A binder to this site on the phage tail assembly chaperone has to reconcile several kinds of chemistry. Hydrophobic side chains on the target's helices lie among acidic and basic ones, with a strand region and loops close by, so that covering a nonpolar patch also means accommodating its polar neighbours. The variants of a 65-residue minibinder compared here approach that problem in steps, each made on the running best. All structures and binding effects are predicted rather than measured, and they may be mistaken.

The target sequence is: MNLEQLKKKGGVVADALVAKKVEWKHVDETGKEVTDKFTVHVRRHAFGAMELMHAGGEAERFKNARYLSASIMLGTDGGEELPFEDAVNLDPDLGILLLKAVNEVNNPPAKKSPRPKRSGTSSSLTA

The starting binder is: GFGYGDLEMEAMAREEPAKYRRVLLDAIALYEYGRARSRTPENRRDHSREARESKRALREHDAAQ

The predicted pose of the binder on its target:
């Protein structure tokens, strides 16, 4: 096994953007409930990037926003970064939705059978 | 489980119980924050469910210690 073979087999993560559909239910400026459906592009992190994101330890401030800023690509082609300052100021529901989407790409569940959608029964997409 | 997969969480619970406990507390705090700030009933219910599931996992962990 040489480096070229390792790369050909996918052992070095290069440009892994994974499209994730997001459904954001929120309230507009007039007080009306609205739903925005859109796609974000989630970066699949390589070994060194995951190490850096955990390097701040458990007391790190804004660790969720930093993880989102490092992981979420915007725009139709996934060419626009989410700046850290904007990640800090996300709507709370949206921030949590994006964290779940990032987790599905970078920390998928090990093995799960499909489950019917029910209140309180769909669950394993967040690991 | 922000930033950790199922297998990582299972190993953490066995090998680093104090870290596992802190990760669960952080998850609970995030979901309770989301519940408190959400303006839609569906999002509030979802956050409440996630918080309850994490609290149950925390209680089970603490009972096993």
């Amino acid at each position: 096994m040489n480096l070229e073979q390792l790369k050909k087999k996918g052992g070095v993560v290069a440009d892994a953007l994974v499209a994730k559909k997001v459904e954001w239910k929120h309230v507009d400026e007039t007080g009306k409930e609205v739903t925005d459906k859109f796609t974000v592009h989630v970066r699949r992190h390589a070994f060194g990037a995951m190490e850096l994101m955990h390097a701040g330890g458990e007391a790190e401030r804004f660790k969720n926003a930093r993880y989102l800023s490092a992981s979420i690509m915007l725009g139709t082609d996934g060419g626009e970064e989410l700046p850290f300052e904007d990640a800090v100021n996300l709507d709370p529901d949206l921030g949590i939705l994006l964290l779940k989407a990032v987790n599905e790409v970078n920390n998928p569940p090990a093995k799960k059978s499909p489950r019917p959608k029910r209140s309180g029964t769909s669950s394993s997409l967040t690991a | 489980g922000f930033g950790y997969g199922d297998l990582e969480m299972e190993a953490m619970a066995r090998e680093e119980p104090a870290k596992y406990r802190r990760v669960l507390l952080d998850a609970i705090a995030l979901y309770e924050y989301g519940r408190a700030r959400s303006r839609t009933p569906e999002n509030r219910r979802d956050h409440s469910r996630e918080a309850r599931e994490s609290k149950r996992a925390l209680r089970e962990h603490d009972a096993a210690q």

In the starting model, the binder's N-terminal loop meets target His54, Leu99, Asn103 and Asn107. Its second helix lies against target Glu58, Pro92 and Ile96, while the following loop and third helix reach target Lys25 to Val27, Asp93 and Lys100.

The first step puts valine in place of Thr40, and predicted recognition of the target is greatly improved over the start. In the loop between the binder's second and third helices, threonine contacts only target His26, whereas valine also reaches Lys25 and Glu33. Exchanging a hydroxyl for a methyl group probably suits the nonpolar portions of these strand residues. Although binder Arg22 loses its salt bridge to target Glu58, the edit is carried forward.

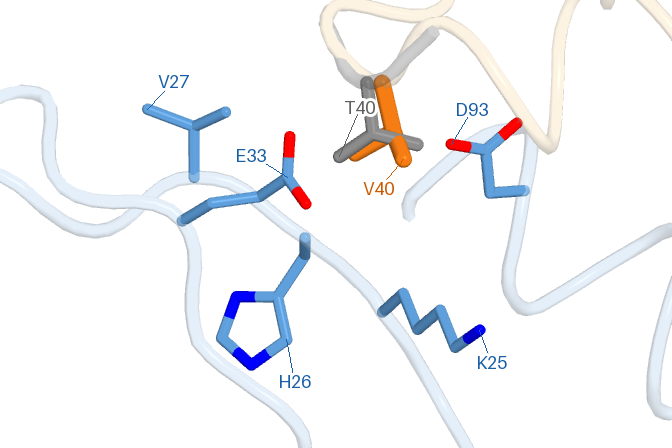
Valine in place of Thr40, with the old side chain in gray, the new one in orange, and target Lys25, His26, Val27, Glu33 and Asp93 in blue. Throughout, dashed lines are the polar contacts of just the one model drawn; the discussion ignores those that don't recur across predictions.

Arginine in place of Lys19, together with aspartate in place of Glu42, is a probable impairment, and a large one. In the running best, Lys19 of the second helix rests against target Glu58, and Glu42 of the third forms a salt bridge with target Lys25. Both edits conserve charge, so side-chain length or shape may matter, but the variant cannot be placed reliably on the target and neither edit can be singled out.

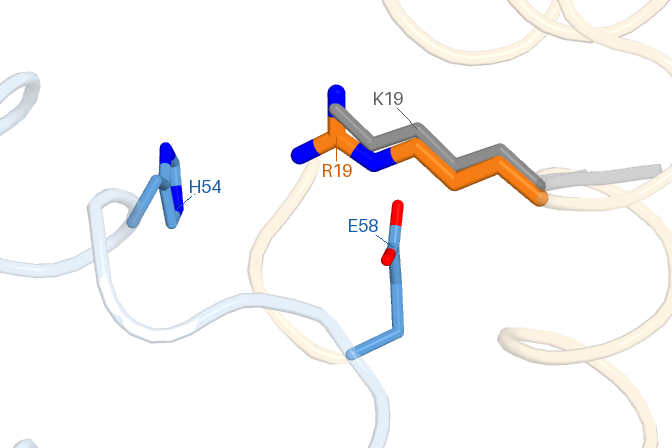
Arginine in place of Lys19, with the variant overlaid on the earlier design's pose beside target His54 and Glu58.

Engineered into the running best, histidine in place of Ser54 roughly preserves predicted binding. Neither residue makes a persistent target contact from this position in the binder's third helix, and the loss of Val40's contact with target Glu33 has little apparent cost. Serine is retained.

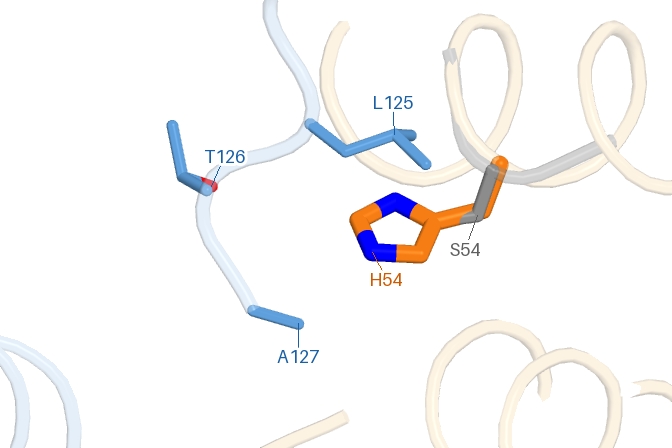
Histidine in place of binder Ser54, shown with target Leu125, Thr126 and Ala127.

In the variant with tryptophan in place of Tyr31, modelled recognition is poorer than in the running best. The larger ring on the second helix keeps tyrosine's contact with target Ile96 and adds Lys100, while binder Phe2 gains target Thr126. These added contacts do not explain the decline, and tyrosine stays.

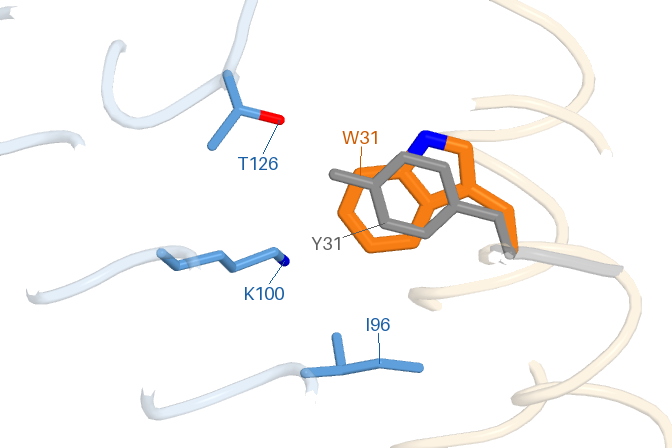
Tryptophan in place of Tyr31, shown with target Ile96, Lys100 and Thr126.

Leucine in place of Met9, combined with histidine in place of Ser54, is a probable improvement. Neither original residue engages the target steadily. Now Leu9, in the first helix, grazes target Ala127, and binder His54 lies against Leu125 and Ala127 at the target's C-terminus. Elsewhere, binder Phe2 gains target Tyr67 and binder Arg22 parts from target Glu58. Since the histidine alone makes little difference, the leucine seems to be needed, either for its own effect or to help the histidine engage. Both edits are carried forward.

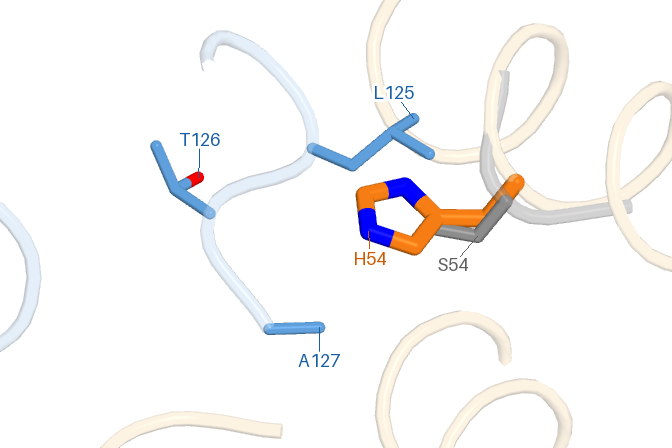
Histidine in place of binder Ser54 in the double variant, shown with target Leu125, Thr126 and Ala127.

Introducing threonine in place of Tyr4 is predicted to loosen binding greatly. Tyrosine, in the N-terminal loop, lies against target His54, while threonine instead makes a backbone hydrogen bond to target Asn103. The binder shifts, its Phe2 leaves target Lys100 and Asn103, and its Gly3 loses a backbone hydrogen bond to target His54. The aromatic ring plausibly holds this loop in register, and the edit is set aside.

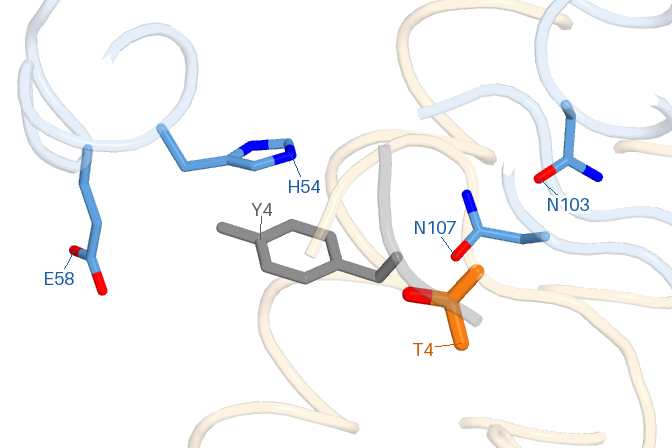
Threonine in place of Tyr4, shown with target His54, Glu58, Asn103 and Asn107.

With histidine in place of Asn43 and aspartate in place of Ala57, both in the third helix, computed recognition is poorer. His43 keeps the hydrogen bond to the backbone of target Lys25 and touches Asp93 and Leu97, but lacks asparagine's hydrogen bond to Asp93. Asp57 exchanges a faint contact with target Leu125 for a hydrogen bond to the backbone of Gly120. Losing the Asp93 bond could account for the result, although the edits are not separated.

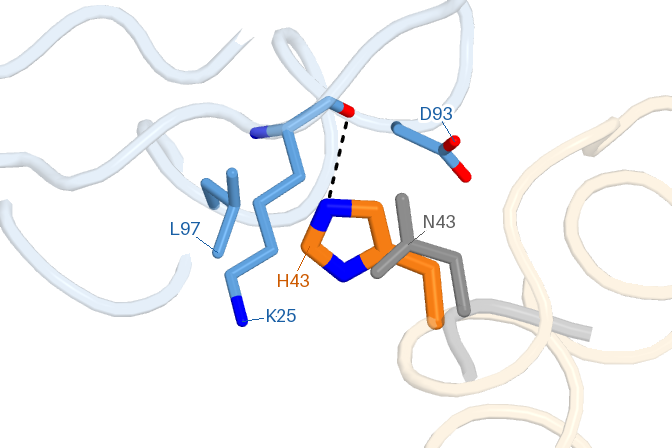
Histidine in place of Asn43, shown with target Lys25, Asp93 and Leu97.

Asparagine in place of both Phe2 and Gly3 is a probable impairment. Phe2 nestles among target Tyr67, Leu99, Lys100, Asn103 and Ala127, whereas Asn2 only brushes Asn103. Asn3 retains the backbone hydrogen bond to target His54, loses the one to Asn103, bonds to Asn64 and touches Tyr67. The binder moves, and its Tyr31 and Glu50 disengage from target Lys100. Either the loss of a large hydrophobic side chain or the loss of glycine's flexibility may be responsible.

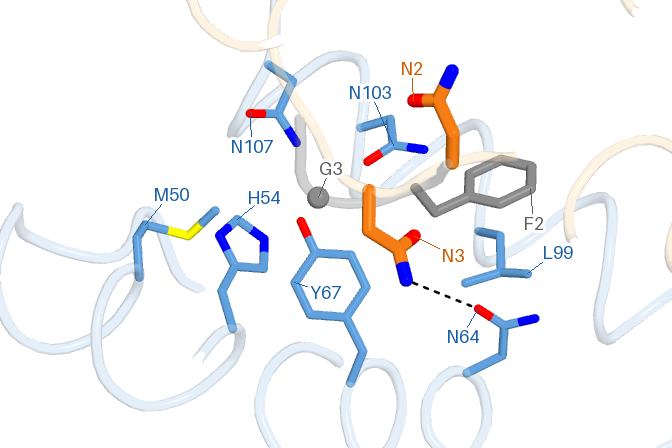
Asparagine in place of Phe2 and Gly3, with target residues including His54, Asn64, Tyr67, Leu99 and Asn103.

Built into the running best, glutamate in place of Arg39 weakens predicted binding. Both side chains contact target Val27 from the loop after the second helix, so the contacts offer no explanation. One possibility is that a negative charge is unwelcome near the target's acidic Asp28 and Glu33.

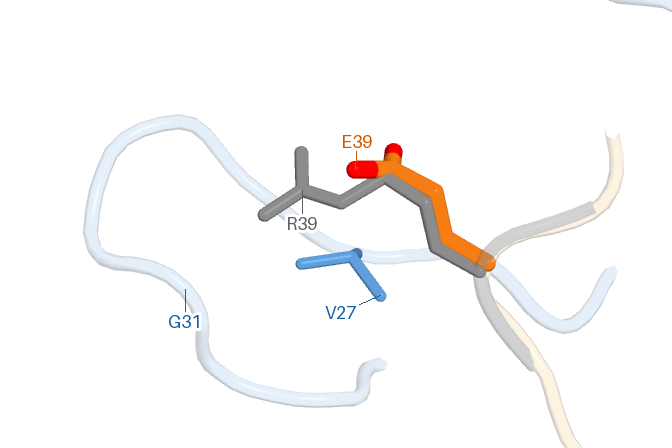
Glutamate in place of Arg39, shown with target Val27 and Gly31.

In the variant with phenylalanine in place of Val23, recognition is expected to be poorer. Neither residue has a lasting target contact from this second-helix position, yet binder Tyr31 loses target Ile96, and the salt bridge from binder Glu50 to target Lys100 breaks. The effect appears indirect, perhaps because the bulky ring disturbs the arrangement of the binder's helices.

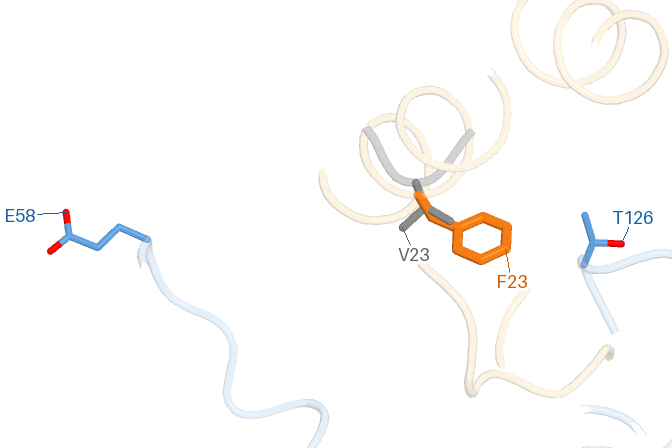
Phenylalanine in place of Val23, shown with target Glu58 and Thr126.

Tyrosine in place of His47 probably makes no net difference. From the third helix, either ring hydrogen-bonds to target Asp93 and lies against Ile96, which may explain their equivalence. Binder Asp6 gains target Ala110, while binder Tyr31 loses target Ile96, and binder Glu42 and Asn43 give up interactions with target Lys25. Histidine is retained.

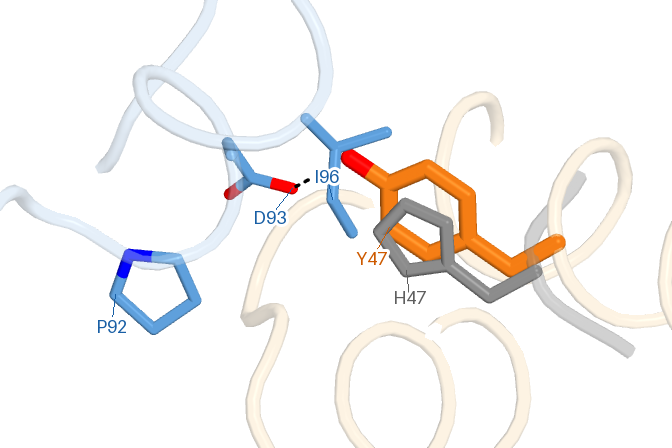
Tyrosine in place of His47, shown with target Pro92, Asp93 and Ile96.

Engineered into the running best, tyrosine in place of Val23 loosens modelled binding. Like valine and phenylalanine, it finds no steady partner on the target. Binder Phe2 loses its contact with target Lys100, and Glu50 again loses its salt bridge. The similar outcome for both rings suggests that this position tolerates aromatic bulk poorly.

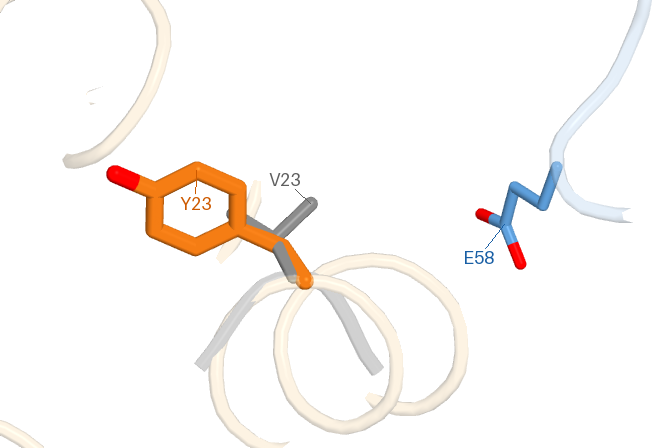
Tyrosine in place of Val23, shown with target Glu58.

With methionine in place of Tyr4, predicted recognition falls below that of the running best. Methionine gives up the contact with target His54 and only skims Asn103 and Asn107, and the binder again shifts. The penalty is smaller than with threonine, but a flexible hydrophobic chain seems an inadequate substitute for a flat ring against the target's imidazole.

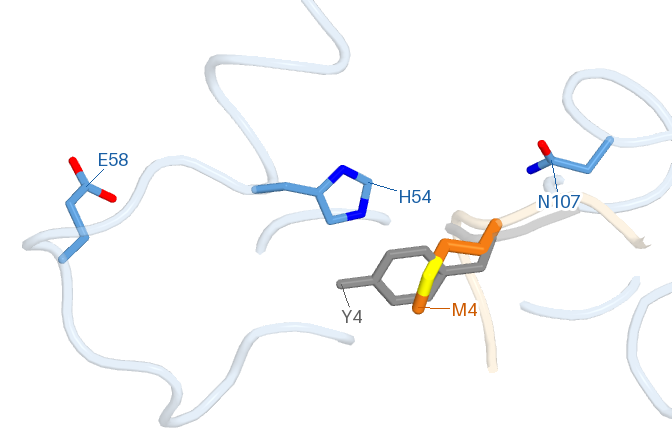
Methionine in place of Tyr4, shown with target His54, Glu58 and Asn107.

Serine in place of His47 is predicted to be a severe impairment. The hydrogen bond to target Asp93 disappears and contact with Ile96 becomes marginal. Binder Tyr31 also loses target Lys100, although binder Arg22 regains target Glu58. Serine carries a hydroxyl, as tyrosine does, but is presumably too short to reach the carboxylate or cover the isoleucine.

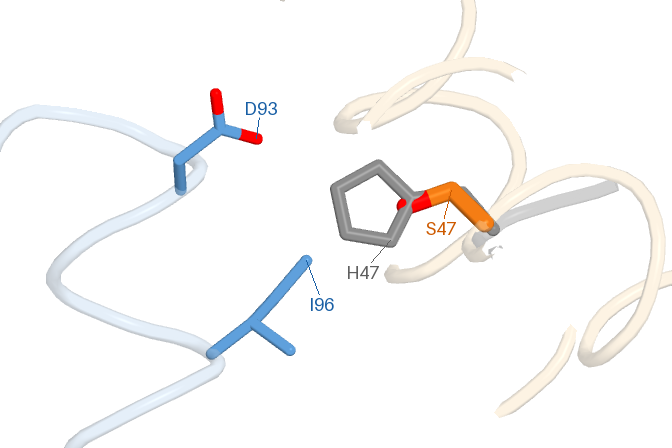
Serine in place of His47, shown with target Asp93 and Ile96.

Introduced together, leucine in place of Ala27 and arginine in place of Asn43 greatly loosen computed binding. Leu27, in the second helix, loses alanine's slight contact with target Ala127. Arg43 still touches target Asp93, but forfeits both of asparagine's hydrogen bonds and brings a positive charge close to target Lys25. Binder Tyr31 and Glu42 also lose their packing with target Ile96 and Lys25, respectively. Repulsion and lost hydrogen bonds are a plausible cause, though the leucine may contribute.

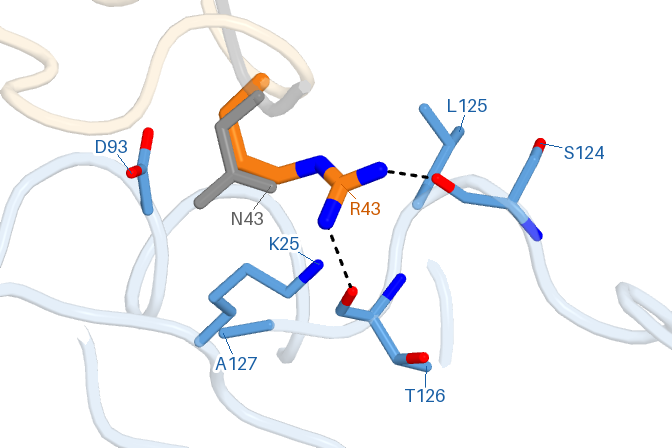
Arginine in place of Asn43, shown with target Lys25, Asp93 and Ser124 to Ala127.

In the variant with aspartate in place of Ala27, predicted recognition is improved over the running best. Aspartate makes fuller contact with target Ala127 than alanine does, and binder Glu50 now lies against target Thr126 and hydrogen-bonds to its backbone. The gain may reflect better seating of the target's C-terminal tail, although the contacts show no specific role for the new charge. The edit is kept.

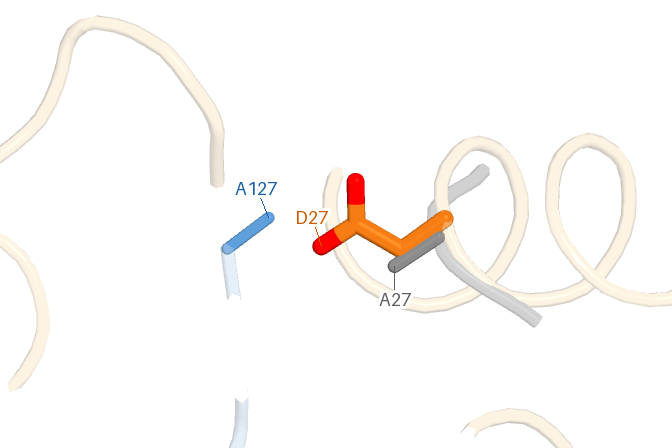
Aspartate in place of Ala27, shown with target Ala127.

The best design overall thus carries Leu9, Asp27, Val40 and His54. It ranks far above the start in predicted binding, and its interface is modelled with confidence.

Its sequence is: GFGYGDLELEAMAREEPAKYRRVLLDDIALYEYGRARSRVPENRRDHSREAREHKRALREHDAAQ

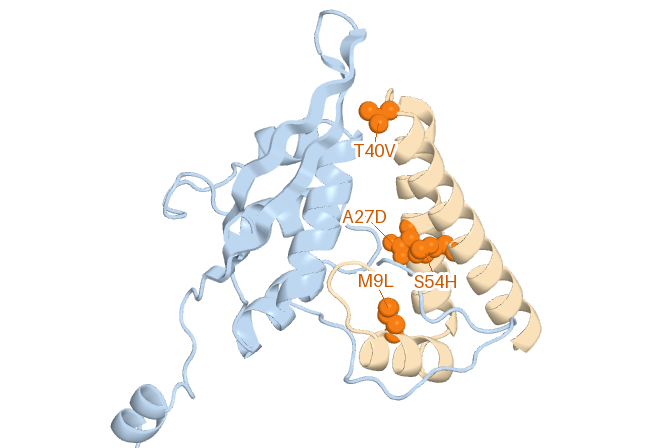
The whole final complex, with the target in pale blue, the binder in pale orange and the side chains that differ from the start as orange spheres.

The predictions favor a binder whose N-terminal loop offers aromatic side chains on either side of Gly3, with Phe2 among target Tyr67, Leu99 and Lys100, and Tyr4 against target His54. Around target Asp93 they favor hydrogen-bonding partners of suitable reach: asparagine at binder position 43, and histidine or tyrosine at 47, where the ring also covers target Ile96. Beside the target's strand, they prefer a small, branched, nonpolar residue at binder position 40 and arginine over glutamate at 39. The target's tail is best met by binder Asp27 and by Leu9 and His54 in combination.

The same predictions disfavor aromatic bulk at binder position 23, tryptophan at 31, threonine or methionine at 4, and a short side chain at 47. On the less certain evidence of paired edits, they also argue against asparagines at 2 and 3, histidine or arginine at 43, and the assumption that conserving charge at 19 and 42 is enough to conserve the interface.